Recognition of a DsrE family protein by a helical minibinder

A glutamate on a helix of the target, a DsrE family protein from Opitutus terrae, lay where two helices of an 85-residue minibinder met its surface. All structures and binding effects described here were computed from modelled interfaces, and none was measured.

Target sequence: MKTAIVIMSDPRAGEEALGRLFNGLAVADEALKAGDHVAIVFNGAGTRWPGELAQPQHPAHALYHAVREAVHGASCGCAAVFGATQSVEAAGLPLLKDKALPGTPGILNLHRYLTDGWHTLVF

Starting binder: NRLLERLARLLENRDYEEIVDVIPSMMRALREAQASVEEVRFLEYVLKEVAKRAPDPFTRERGEHHARLAEELARQAEERERAAQ

Predicted structure:
């Protein structure tokens, strides 16, 4: 099974966003245990998550590192808009820009996961 | 071993997309099993071949990303083996 986890919730939105993040990572954790093909991508305001999750005191830090092998990257144009470019880079993650979008450096092409047969979930 | 044999066959078959799609679960399994330096270095080698040879640029970028993760895993394995001496 191929599962793509798209994290769009904004860390600055408080407990609801944390709950979405936790549940998205929990799905990834279970899918990895099952031996599924798993991709995690950070999109929109969700590009702020890698900087937060890198902090050892963050409540999702351990879960994030348990699934880190599945993290593919963060949308480049989204990171620029939400001020997350440097934190994504510092987290060692690629900035994804395979969809050209005028006025941006390019953004993550989410449609590719659909055409490649990924079961796609958004958090 | 079974995981590494599977990777070797995928590389021989030039199935680069399958390698990068399966690698997260394989890397996690190797990390949890505290794989030897030799096992992790083979994983790193395969991923560097994907990064160099895959015809699709998206697949090459995924290979490069995971090769860096494998380098980190190899350093952790080296530290673990040194501490055990």
């Amino acid at each position: 099974m191929k599962t793509a986890i798209v994290i769009m919730s904004d860390p600055r939105a408080g407990e609801e966003a944390l709950g979405r993040l936790f549940n998205g990572l929990a799905v990834a954790d279970e899918a990895l245990k099952a031996g599924d093909h798993v991709a995690i991508v950070f999109n929109g305001a969700g590009t702020r998550w890698p900087g937060e999750l890198a902090q050892p005191q963050h409540p999702a830090h351990a879960l994030y590192h348990a699934v880190r092998e599945a993290v593919h990257g963060a949308s480049c144009g989204c990171a620029a808009v939400f001020g997350a470019t440097q934190s994504v880079e510092a987290a060692g993650l690629p900035l994804l820009k395979d969809k050209a979008l005028p006025g941006t450096p390019g953004i993550l092409n989410l449609h590719r996961y659909l055409t490649d047969g990924w079961h796609t979930l958004v958090f | 071993n079974r995981l590494l044999e599977r990777l070797a066959r995928l590389l021989e078959n030039r199935d680069y997309e399958e390698i990068v799609d399966v690698i997260p679960s394989m890397m996690r399994a190797l990390r949890e099993a505290q794989a030897s330096v030799e096992e992790v270095r083979f994983l790193e080698y395969v991923l560097k071949e994907v990064a160099k040879r895959a015809p699709d640029p998206f697949t090459r970028e995924r290979g490069e990303h995971h090769a860096r993760l494998a380098e980190e895993l190899a350093r952790q394995a080296e530290e673990r083996e040194r501490a055990a001496q």

That glutamate was the target's E69. The binder's second helix ran past it and the target's H37 and L32, while the fourth reached the target's H72, P94 and R112. Each variant carried mutations in the binder and was built on the best design so far.

The first variant combined D21->F and R28->Q. D21 had rested against target H37, while R28 had formed a salt bridge with target D29, touched L32 and hydrogen-bonded to the A66 backbone. Affinity was estimated to be far lower than that of the starting design. No reliable bound arrangement emerged. Losing the arginine's polar contacts may have mattered, as may the added bulk at position 21.

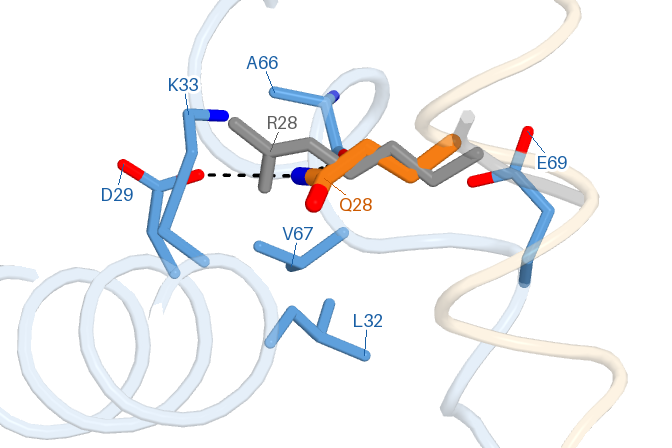
R28->Q near target D29, L32, K33 and A66, with the old side chain gray, the new one orange and target residues blue. Each close-up shows one of several predicted models, with close polar atoms joined by dashes; the text counts only contacts that most of the models share.

M27->K and R31->N changed two neighbours of target E69: the methionine had leaned on it, and the arginine had paired with its charge. Predicted binding fell far short of the starting design's. The binder could not be placed with confidence. A short, neutral asparagine could not have kept the salt bridge, and the lysine apparently offered no substitute.

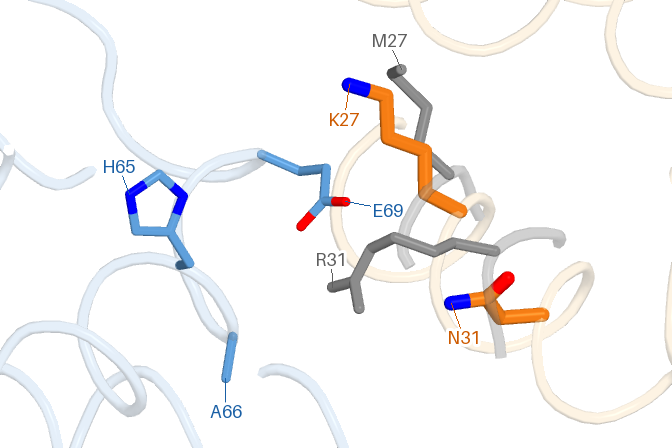
R31->N and M27->K, overlaid on the earlier pose, with target H65, A66 and E69.

D21->Q and R62->E replaced residues lying against target H37 and H72, respectively. Introducing them gave much looser predicted binding. The model settled on no clear complex, so the cause remained uncertain, although reversing the charge at position 62 was a plausible contributor.

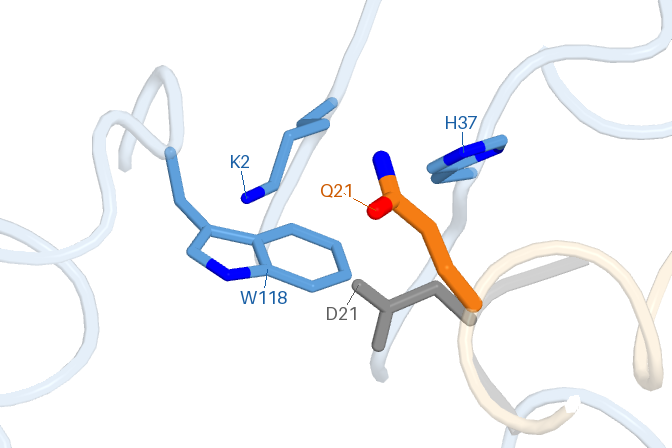
D21->Q, overlaid on the earlier pose, with target K2, H37 and W118.

P24->V and S25->T put branched side chains where proline had touched target E69 and A70 and serine had touched target G35. This form was predicted to perform worse than the starting design. Threonine added hydrogen bonds to target H37 and the D36 backbone, but valine reached only A70, and binder V22 lost contact with H37. The new bonds seemingly did not repay the lost packing.

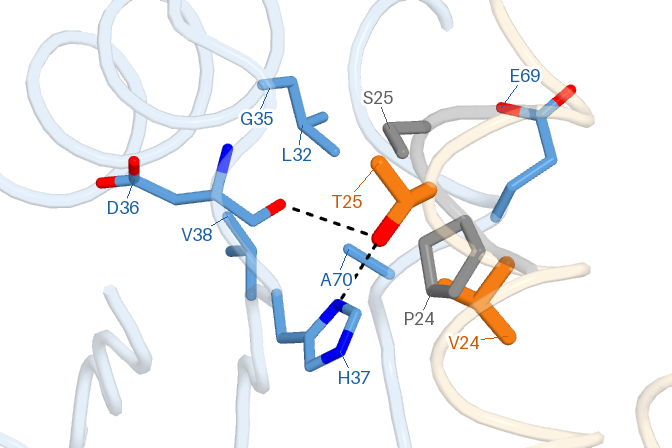
S25->T and P24->V with target G35, D36, H37, E69 and A70.

P24->N and R28->K altered the same proline and the arginine paired with target D29. Estimated affinity was far below the starting design's. The binder shifted, with asparagine bonding to the target's V71 backbone, lysine finding no lasting partner and contacts with target H37 falling away. In this pairing, positive charge alone did not preserve the arginine's role.

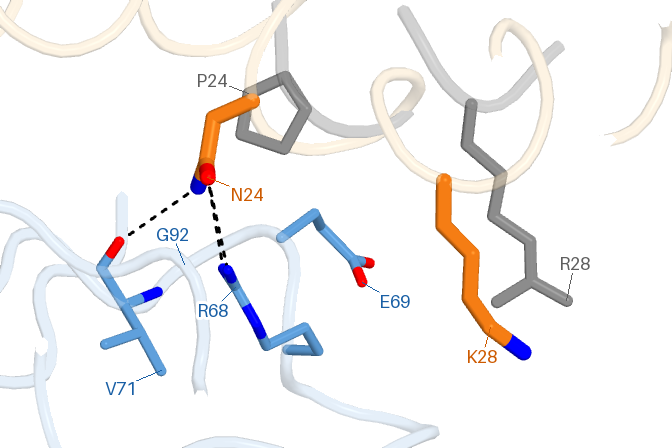
P24->N and R28->K with target R68, E69 and V71, the old binder overlaid on the new pose.

E18->P replaced a hydrogen-bond partner of target H37, and L69->M a leucine that grazed target R68 and E69. In modelled binding, the variant underperformed the starting design. Methionine settled against both target residues, but proline made no stable contact. The lost bond, or proline's poor fit to a helix, may have outweighed the extra packing.

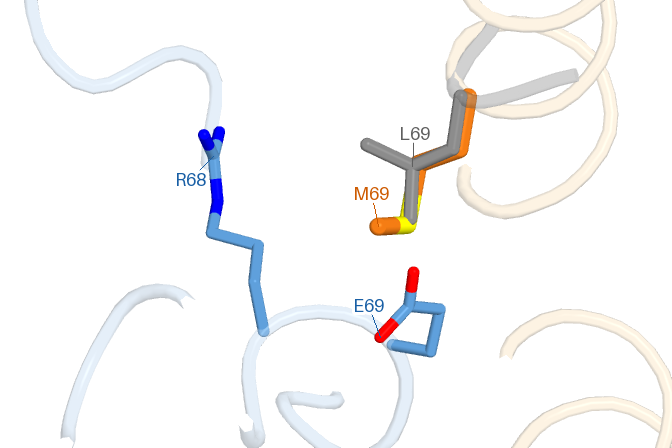
L69->M beside target R68 and E69.

L3->K changed a residue with no steady target contact, while R28->Y removed the arginine that paired with target D29 but also sat near the like-charged K33. Together they gave tighter predicted binding, and this became the best design so far. Tyrosine lay against target L32 and K33, and new contacts appeared elsewhere, including a salt bridge from binder E17 to target R112. The ring plausibly supplied packing without charge repulsion. Binder K3 stayed off the interface, though its contribution was not tested separately.

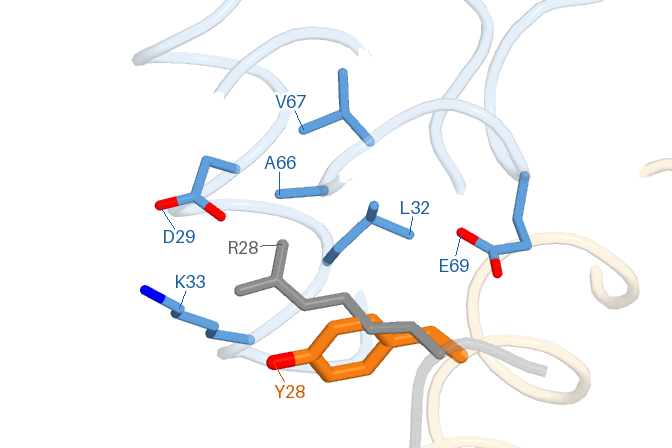
R28->Y with target D29, L32, K33 and A66.

With K3 and Y28 carried forward, V22->F and R62->A came next. Valine had touched target H37, and in this design the arginine had hydrogen-bonded to target H72 and Y113 and paired with D98. The form was predicted to perform far worse than the best design so far. Phenylalanine still touched H37, but alanine kept only packing against H72, suggesting that the lost polar contacts were costly.

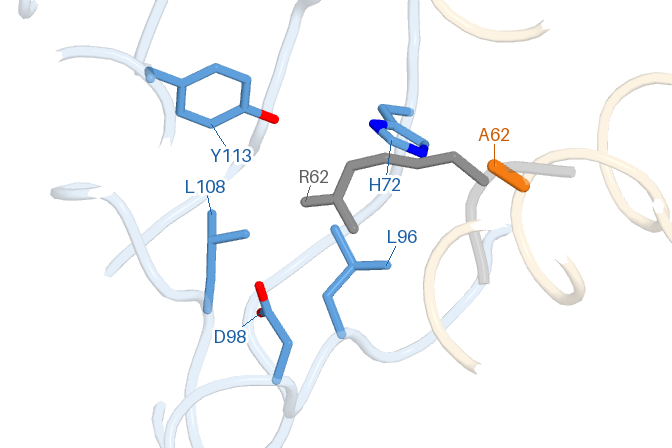
R62->A with target H72, L96, D98 and Y113.

F58->M and L69->I replaced a ring lying against target D98, R112 and Y113 and the leucine skimming target R68 and E69. Affinity was estimated to be far lower than that of the best design so far. Methionine touched target L96 and D98, and isoleucine touched E69. A flexible chain probably covered this patch less well than a flat ring.

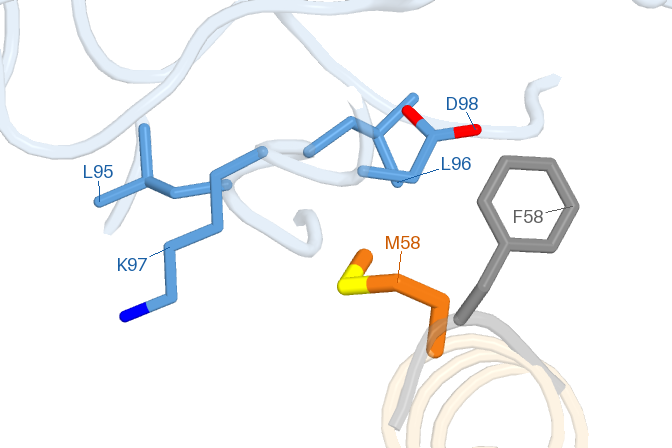
F58->M with target L96, K97 and D98, the old binder overlaid on the new pose.

Y28->S and F58->E removed both the ring on target L32 and K33 and the ring on target D98, R112 and Y113. Computed binding lagged far behind the best design so far. No dependable pose was found. Serine offered little packing surface, and glutamate may have been repelled by D98.

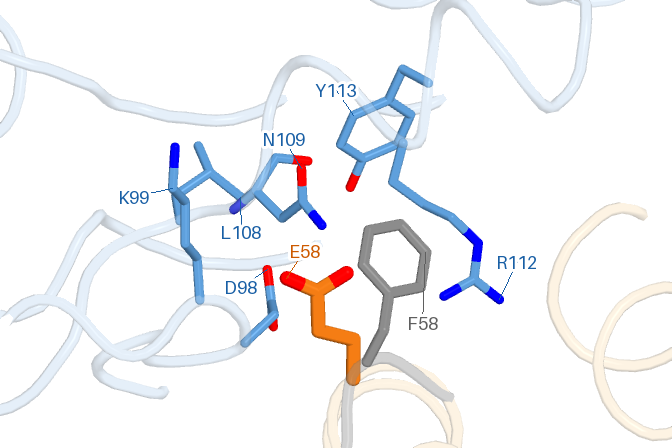
F58->E, overlaid on the earlier pose, with target D98, R112 and Y113.

F58->W enlarged the ring beside target R112, and R62->F replaced the arginine bonded to target H72, D98 and Y113. The pair produced much looser predicted binding. Both new rings touched H72, but position 62 lost its polar bonds and tryptophan did not retain the Y113 contact. Extra aromatic surface apparently could not compensate.

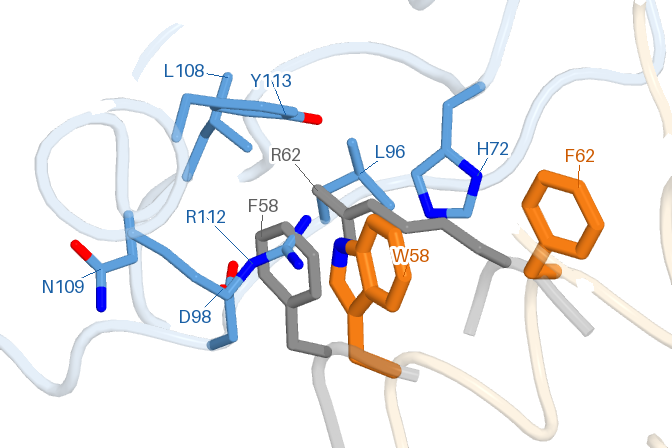
F58->W and R62->F with target H72, D98, R112 and Y113.

E61->Q and R62->Q neutralised adjacent charges. The glutamate had touched target L96 and bonded to the K97 backbone, but lay near the acidic D98, the arginine's salt-bridge partner. This form was predicted to perform better than the best design so far and took its place. Q61 rested on target P94 and bonded to the L95 backbone, Q62 bonded to the target's H72 backbone, and binder F58 gained contact with H72 and L96. Neutral amides seemed to suit these loops, preserving hydrogen bonding while removing a repulsion, though neither mutation could be credited alone.

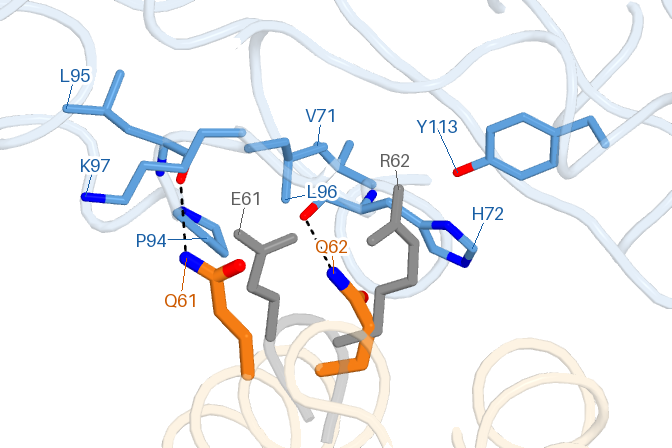
R62->Q and E61->Q with target H72, P94, L95 and L96.

On this new background, S25->A trimmed the serine against target G35, and Q61->E restored an acid where glutamine had bonded to target L95. Estimated affinity was lower than that of the best design so far. Packing on target G35 and P94 survived, but the L95 bond disappeared. Glutamate's side chain cannot donate a hydrogen bond to a backbone carbonyl, which may explain part of the decline.

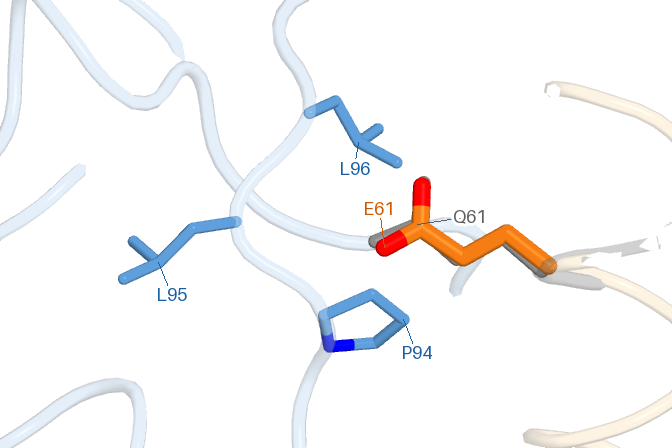
Q61->E with target P94, L95 and L96.

H66->R and E72->Q changed a histidine bonded to the target's E69 backbone and a glutamate paired with target R68. The variant's modelled binding trailed that of the best design so far. Arginine kept the backbone bond, while glutamine reduced the salt bridge to a hydrogen bond. Weaker attraction to R68 was a likely contributor.

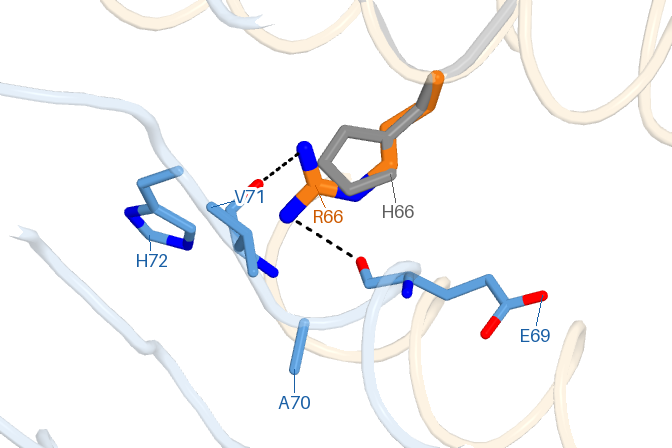
H66->R with target E69, A70, V71 and H72.

R31->Y replaced the salt-bridge partner of target E69, and R68->L a binder arginine that only brushed target G92. With these mutations, predicted binding became much looser. Neither new residue held a contact, and the binder moved. As with asparagine at position 31, the result suggested that the charge pair helped to anchor the second helix.

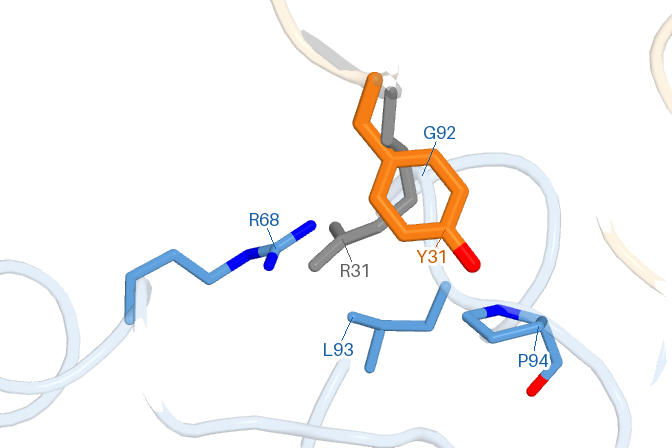
R31->Y with target R68, G92, L93 and P94, the old binder overlaid on the new pose.

E18->D shortened the side chain bonded to target H37, and Q61->E again replaced the amide bonded to target L95. The form was expected to bind less well than the best design so far. Both hydrogen bonds vanished. Aspartate was probably too short to reach, and glutamate again lacked a donor.

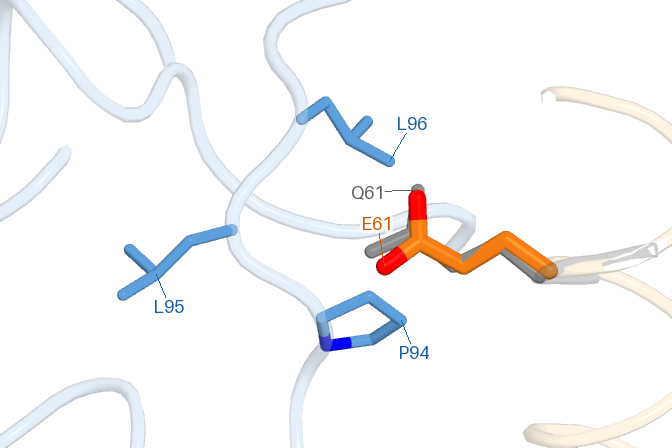
Q61->E beside target P94, L95 and L96.

P24->R and F58->Q replaced the proline on target E69 and A70 and the ring among target H72, L96, D98 and R112. Affinity was estimated to be far below that of the best design so far. No convincing complex formed. Either crowding at position 24 or the loss of the ring's packing could have contributed.

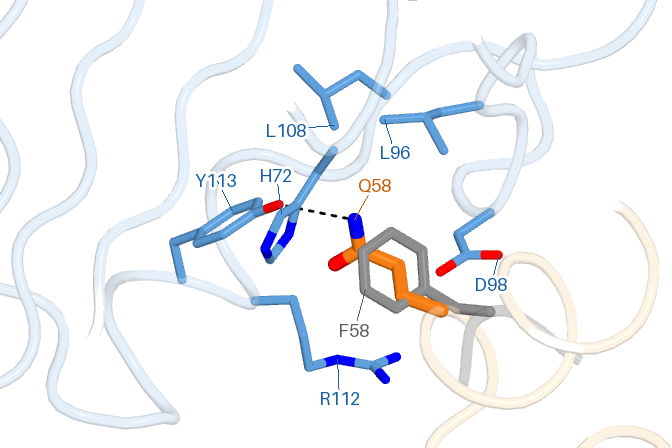
F58->Q with target H72, L96, D98 and R112.

The best design overall carried L3->K, R28->Y, E61->Q and R62->Q. Its interface was modelled with confidence, and its predicted binding was far better than the starting design's.

Final binder: NRKLERLARLLENRDYEEIVDVIPSMMYALREAQASVEEVRFLEYVLKEVAKRAPDPFTRQQGEHHARLAEELARQAEERERAAQ

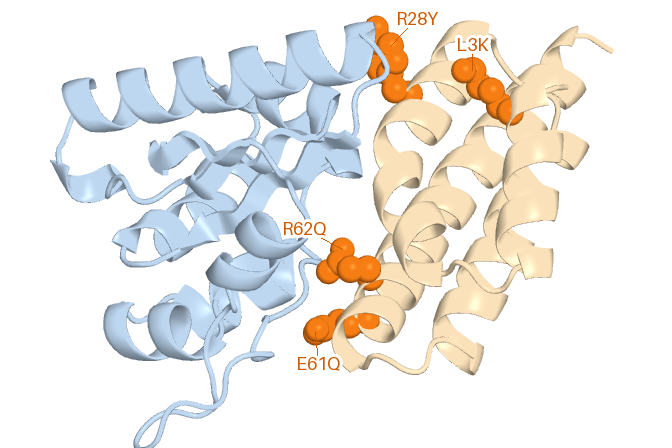
The final complex, with the target pale blue, the binder pale orange and side chains that differ from the start as orange spheres.

Because mutations came in pairs, preferences at single positions remained inferences. On the binder's second helix, the predictions favored a glutamate at 18 long enough to reach target H37, aspartate at 21 beside target K2, a compact proline at 24, tyrosine at 28 against target K33, and arginine at 31 to pair with target E69. On the fourth helix, they favored phenylalanine at 58, glutamines at 61 and 62 to bond with the target's loop backbone, and glutamate at 72 opposite target R68.

The predictions went against variants that replaced P24, R31 or F58, put a nonpolar or acidic residue at 62, or returned an acid to 61. On the whole they favored close aromatic packing and neutral hydrogen bonding along the target's loops, with charged side chains placed where they met an opposite charge and no like charge lay close by.